Edits to a minibinder against a Saprospiraceae exonuclease domain-containing protein

The target is an exonuclease domain-containing protein from Saprospiraceae, possibly a single domain of it.

Target sequence: MNYIILDLEATCWQGNAMDRNSEIIEIGAYRVNGYREWIDKFQSFVRPVEHPRLSTYCTDLTGITQQQVNKAKTFEHIFPLFEDWYYSLDGPHLMCTWGGKDMELIHADCLRHDVDDRFLPGFINLKSQYALLHRLPKEVGLIKALEYTEIEFEGSHHRAIDDAYNTAKLFLHYLDRWQY

Starting minibinder, the initial working design: NIVEALLEIVAAMRRRVYRRFRAIRRRSKGGDADDDAEIDELYEIFKKLNALSMALKRELKRQQQ

In silico complex, binder last:
Amino acid sequence: MNYIILDLEATCWQGNAMDRNSEIIEIGAYRVNGYREWIDKFQSFVRPVEHPRLSTYCTDLTGITQQQVNKAKTFEHIFPLFEDWYYSLDGPHLMCTWGGKDMELIHADCLRHDVDDRFLPGFINLKSQYALLHRLPKEVGLIKALEYTEIEFEGSHHRAIDDAYNTAKLFLHYLDRWQY
Amino acid sequence: NIVEALLEIVAAMRRRVYRRFRAIRRRSKGGDADDDAEIDELYEIFKKLNALSMALKRELKRQQQ
């Protein structure tokens, strides 16, 4: 069994009023297996089209610069490359995310860019599973879950590739405990 | 293990379905009636493969507990 640990970053603003307008700006994923082996990764920046200028809130939160997104290709060019990478190896595989927001962002950008979303892989929400596993009264963010598990965060929080890496560490720590 | 073997077969079939879809889309973005009909058929197959894949994954997990 191969596992794809996916994280996304998207355009964001202070408050909730603009949440429907978020566009993916980074895709980060790691492929790991049931033997705890790290196989490969995918990383790309994505250029937003409806709100192409990043807010200062977004750049401060993510560390993603305007120059990085300006150099990137748009979602309709990058997302098929991600799917091609997802399907590039034989064997059964399952996508895992920390929360359900990543799939909502993918569907929203698929609609925005007329990308066919019918062949998207199914996924497991690790955030909700973690809360169930530990009988928490509410879901917790990735940083809190890592602290509880005594796993050190490596890299820059709110970069998709680094959050995916640390999510993969947490996933492998509980590899035999997830429900799906 | 038979469940693992079935998972490998289903995964290979899902990958072939995806690759055929991608081959069609590299050639055209849509609007060809024959291509659109083929993609619709690929999607029906893909849904069945997804359902089977999840059932087999749950059974494999049960056997390992």

All structures and outcomes here are computed predictions, not measurements, and real binding may differ.

Candidate 1 combines E8->R and K61->E, and it scores far below the working design. On the binder's first helix, position 8 only grazes target P92 with either side chain. On the second helix, K61 hydrogen-bonds to the backbone of target W178, while E61 merely brushes target Y180. Glutamate cannot donate that bond, which may contribute to the drop.

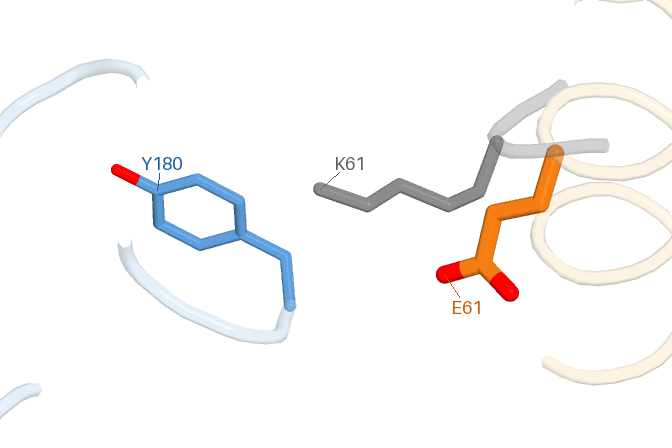
K61->E near target Y180, with the old binder overlaid on the new pose; the old side chain is gray, the new one orange and target residues blue. Throughout, dashed lines are the polar contacts of just the one model drawn; some don't hold up in repeat predictions, and the text doesn't count them.

Candidate 2, with R19->Q and F21->M, is strongly disfavored by the calculation. Binder R19 has little contact with target Y87 and S88, but F21 rests against target D116 and F119. Losing its aromatic ring is a plausible cost, though the candidate has no reliable pose in which to check this.

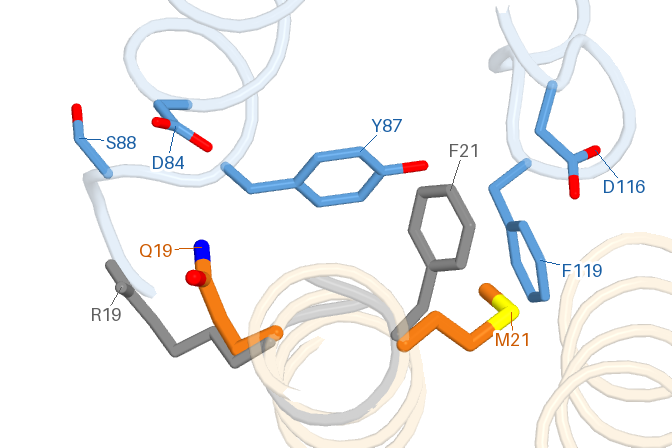
F21->M and R19->Q overlaid on the earlier pose, with target D84, Y87, S88, D116 and F119.

Candidate 3 carries E8->K and R15->Y and is far inferior by the score. Binder R15 hydrogen-bonds to the backbone of target Y87 and S88, lies against Y87 and L89, and forms a salt bridge with D90. Tyrosine lacks the charge for that bridge. The pose becomes uncertain, and the share due to K8 is unknown.

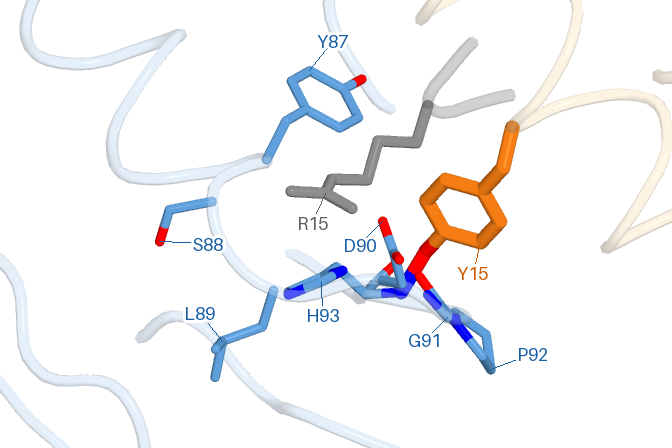
R15->Y beside the target stretch from Y87 to H93.

With R19->E and R26->K, candidate 4 scores well below the working design and cannot be placed with confidence. Binder R26 forms a salt bridge with target D84, and lysine keeps the charge with a shorter reach. E19 brings a negative charge toward an acidic part of the target, so repulsion is a possible explanation.

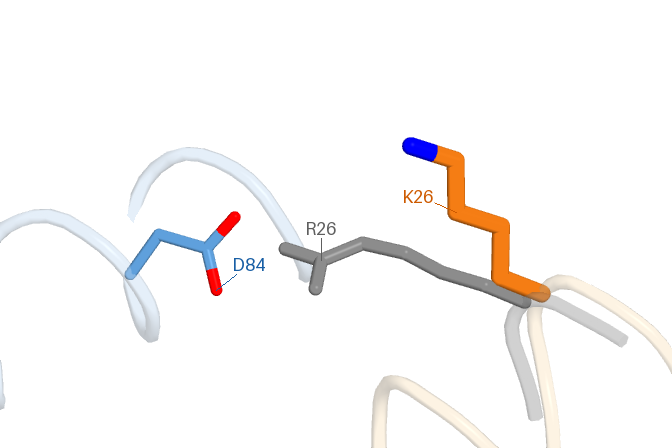
R26->K with target D84.

Candidate 5 makes Y18->K and K61->Y, and the calculation heavily disfavors it. Binder Y18 lies across target E83, D84 and Y87, hydrogen-bonding to both the side chain and backbone of D84. Lysine suits the local charge but has no ring to cover that surface. The edit at 61 also replaces the lysine bonded to target W178, and no dependable pose emerges.

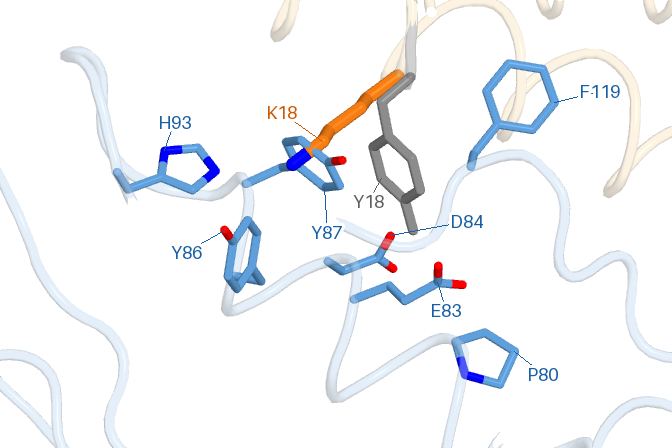
Y18->K overlaid on the earlier pose, among target residues including E83, D84 and Y87.

Candidate 6 pairs E8->Y with V17->T and is much inferior by the score. Binder E8 only skims target G91 and P92, while V17 sits against target F119. Threonine keeps valine's shape but adds a hydroxyl at a nonpolar contact. The new pose is unreliable, and the old contacts do not explain so large a fall.

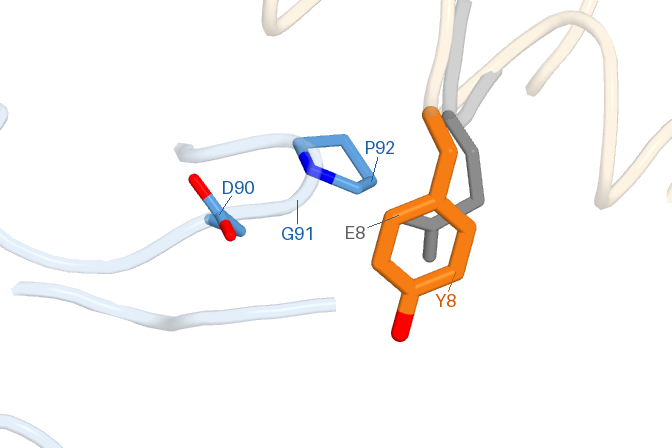
E8->Y near target D90, G91 and P92.

Candidate 7, with E8->S and R58->K, scores below the working design. Binder S8 remains at the fringe of target P92, and K58 does not keep the contact R58 makes with target Y180. Binder L7 also leaves target P92, and binder K57 loses its hydrogen bond to the backbone of target H93. This end of the interface seems to loosen, through either edit or both.

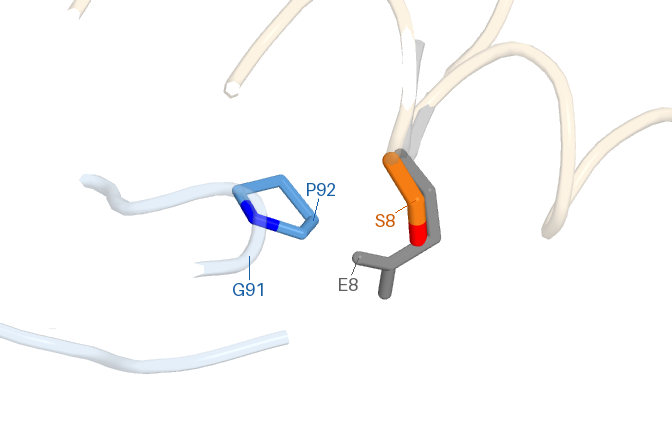
E8->S near target G91 and P92.

The edits in candidate 8 are Y18->N and K61->H, and it is far inferior by the score. Asparagine can form hydrogen bonds but is too small to span target E83, D84 and Y87 as Y18 does. Histidine may not reach the backbone of target W178. The pose is again uncertain, and because both positions change together, as in candidate 5, their effects remain entangled.

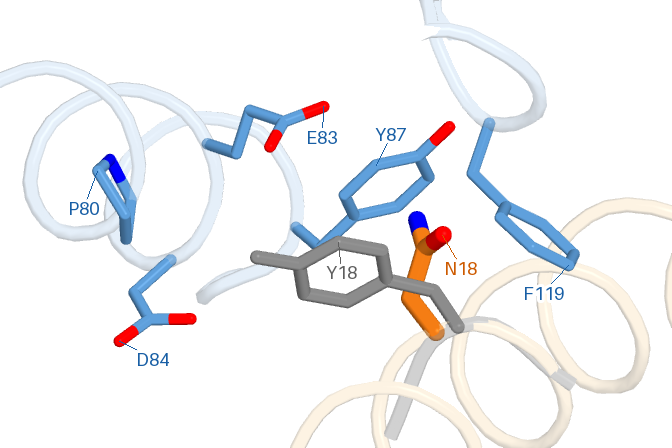
Y18->N overlaid on the earlier pose, with target P80, E83, D84, Y87 and F119.

Candidate 9 introduces L42->M and R58->Q on the second helix and scores far below the working design. Binder L42 is among the side chains surrounding target F119, and R58 leans on target Y180. Flexible methionine may fit less snugly and glutamine may fall short, but there is no trustworthy pose to confirm either idea.

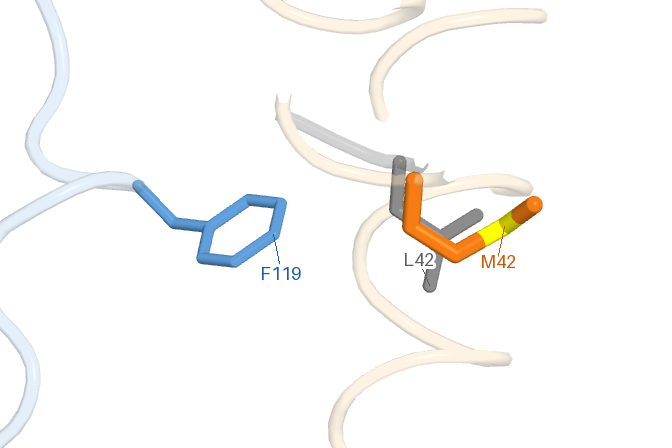
L42->M with target F119.

Y43->F and M54->L make up candidate 10, which the calculation strongly disfavors. Binder Y43 lies against target R118 and F119, and M54 just reaches target Y180. Both edits are conservative, removing a hydroxyl and exchanging one nonpolar side chain for another. The old contacts do not explain why the candidate has no clear placement.

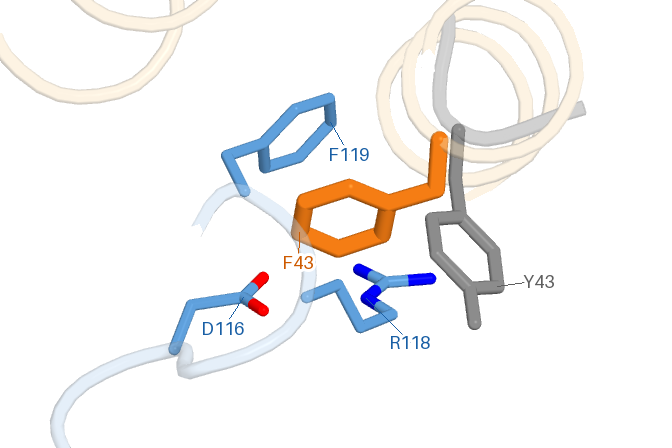
Y43->F overlaid on the earlier pose, with target D116, R118 and F119.

Candidate 11 has E8->P and A11->I and scores far below the working design, with an uncertain pose. Binder A11 fits close against target G91 and P92, where a branched isoleucine may have no room. Proline at 8 removes a backbone hydrogen-bond donor and could distort the first helix. Either could be enough.

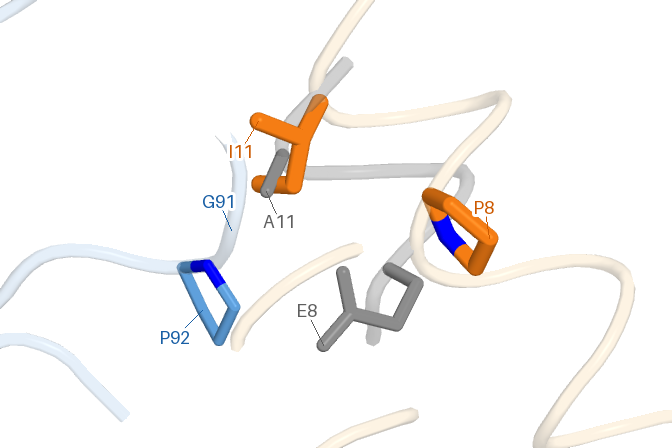
A11->I and E8->P beside target G91 and P92.

Candidate 12 combines R15->K and Y43->H, and it is superior by the score. Binder K15 keeps the salt bridge to target D90 and the backbone hydrogen bonds to Y87 and S88, although it gives up arginine's packing on Y87 and L89. H43 meets target R118 and F119 as tyrosine does, and binder F46 gains contact with target L120. The smaller side chains may let the helices settle better, but neither is tested alone. Both edits enter the working design.

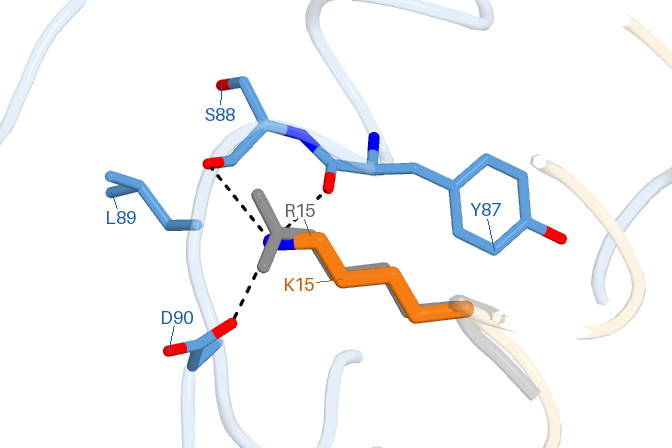
R15->K with target Y87, S88, L89 and D90.

With E8->Y and S53->H, candidate 13 scores above the working design. Binder Y8 lies on target G91 and P92, which glutamate only grazes. S53 has no lasting contact, whereas H53 reaches target M1, P92, H93 and L94 and hydrogen-bonds to the H93 backbone. The two rings appear to fill unused space around this target loop.

Elsewhere, binder L7 reaches target M1, binder F46 reaches target Y87, and binder R14 bonds to the backbone of target H93. Binder K57 loses its own bond to that backbone, and binder R58 leaves target Y180. Both edits are carried forward. E8->Y also appears in candidate 6, so its effect may depend on the changes that accompany it.

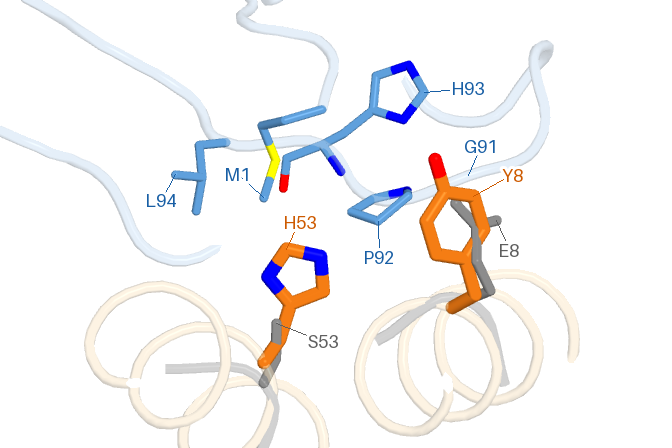
S53->H and E8->Y with target M1, G91, P92, H93 and L94.

Candidate 14, carrying R19->K and F21->D, is heavily disfavored by the calculation. Binder K19 loses a marginal contact with target Y87. D21 still touches target F119 but no longer packs against D116, and it puts a negative charge near that aspartate and a nonpolar ring. Binder R22, R25 and H43 find new contacts, while K15 loses its bond to target S88 and R26 its salt bridge to target D84. Together with candidate 2, this suggests a need for the ring at 21, though position 19 changes both times.

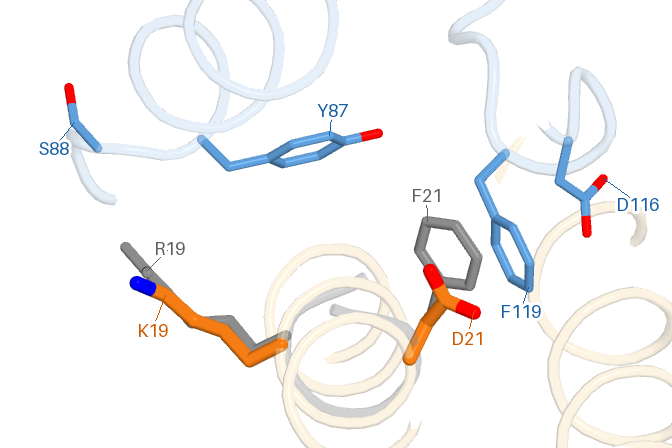
F21->D and R19->K with target Y87, S88, D116 and F119.

Candidate 15 makes R22->L and I39->W and is far inferior by the score. Leucine cannot replace the salt bridge from binder R22 to target D84. Tryptophan is much bulkier than I39 and may crowd the pocket that receives target F119. With no convincing pose, both explanations are inferences.

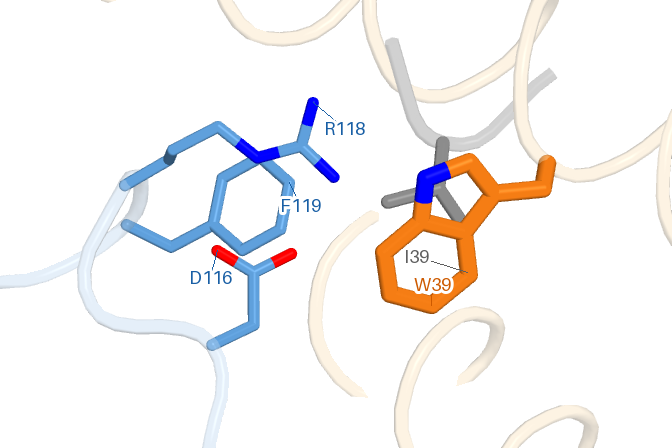
I39->W near target D116, R118 and F119.

Candidate 16 carries R14->M and K57->I, and the calculation favors it. Binder M14 gives up arginine's bond to the backbone of target H93 and only brushes target Y87 and P121. I57 keeps lysine's packing on target M1, L94 and Y180 without its hydrogen bond to target Y3. Binder M54 gains target I124 and binder R58 regains target Y180, while binder L7 leaves target M1. Binder R25 loses both a salt bridge to target D116 and an unfavorable closeness to target R118.

Removing two charges from largely nonpolar surroundings may outweigh the lost hydrogen bonds, although the credit cannot be divided. Both edits join the working design.

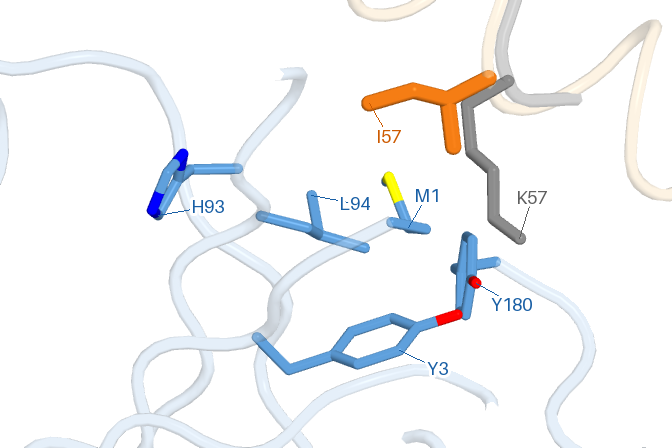
K57->I with target M1, Y3, H93, L94 and Y180.

Candidate 17, with R26->K and N50->Q, scores about level with the working design. Binder K26 drops the salt bridge to target D84, while binder R22 packs closer to that residue. N50 touches target P121 and bonds to the G122 backbone, whereas Q50 bonds to the L120 backbone instead. Binder M54 loses target L94 and I124. The R26 bridge seems dispensable here, which casts some suspicion on R19->E in candidate 4. Neither edit is kept.

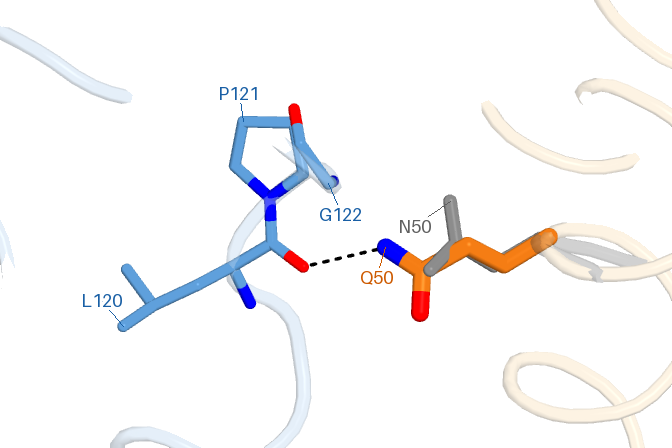
N50->Q with target L120, P121 and G122.

Candidate 18 pairs V17->T with N50->Q and is about equal by the score. Binder T17 rests on target F119 just as valine does. Q50 keeps the contact with target P121 but not the bond to G122. Threonine is tolerated in this setting, so it is not a sufficient explanation for candidate 6. The working design is unchanged.

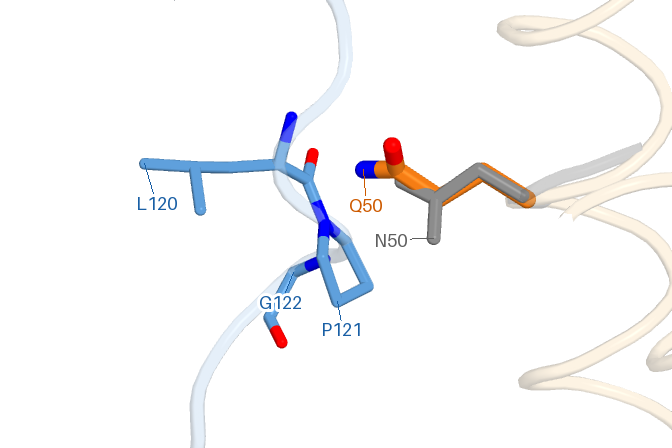
N50->Q beside the target loop residues L120, P121 and G122.

The best design overall is candidate 16, which carries E8->Y, R14->M, R15->K, Y43->H, S53->H and K57->I. It scores far above the start, and its interface is predicted with confidence.

Final sequence: NIVEALLYIVAAMMKRVYRRFRAIRRRSKGGDADDDAEIDELHEIFKKLNALHMALIRELKRQQQ

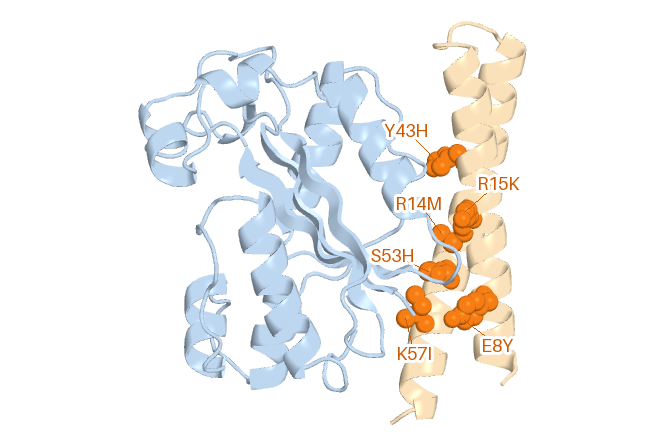
The final complex, with the target pale blue, the binder pale orange and the side chains that differ from the start as orange spheres.

The predictions favor a binder that surrounds target F119 with mostly nonpolar side chains, here V17, F21, I39, L42 and F46. Binder H43 borders this pocket, and binder D40 pairs with target R118. Along the target's helix and the loop after it, they favor an aromatic hydrogen-bond donor, binder Y18, across target E83, D84 and Y87, with positive residues at binder 22 for target D84 and at binder 15 for target D90.

Around target G91 and P92, the favored arrangement is a small A11 flanked by L7 and the rings of Y8 and H53. In the final model H53 retains only its P92 contact. The target patch of M1, L94, I124 and Y180 suits nonpolar binder residues such as M54 and I57, with R58 and K61 at its edge and K61 bonding to the backbone of target W178. Uncharged methionine is accommodated at binder 14, and positions 17, 26 and 50 accept similar side chains in the later designs.

The predictions argue against losing the rings at binder 18 and 21, adding bulk at 11 or 39, placing proline in the first helix, removing the positive charge at 15, 22 or 61, and bringing acidic residues toward the target's aspartates. Every edit is tested as part of a pair, so these preferences are firmer for the combinations than for any single residue.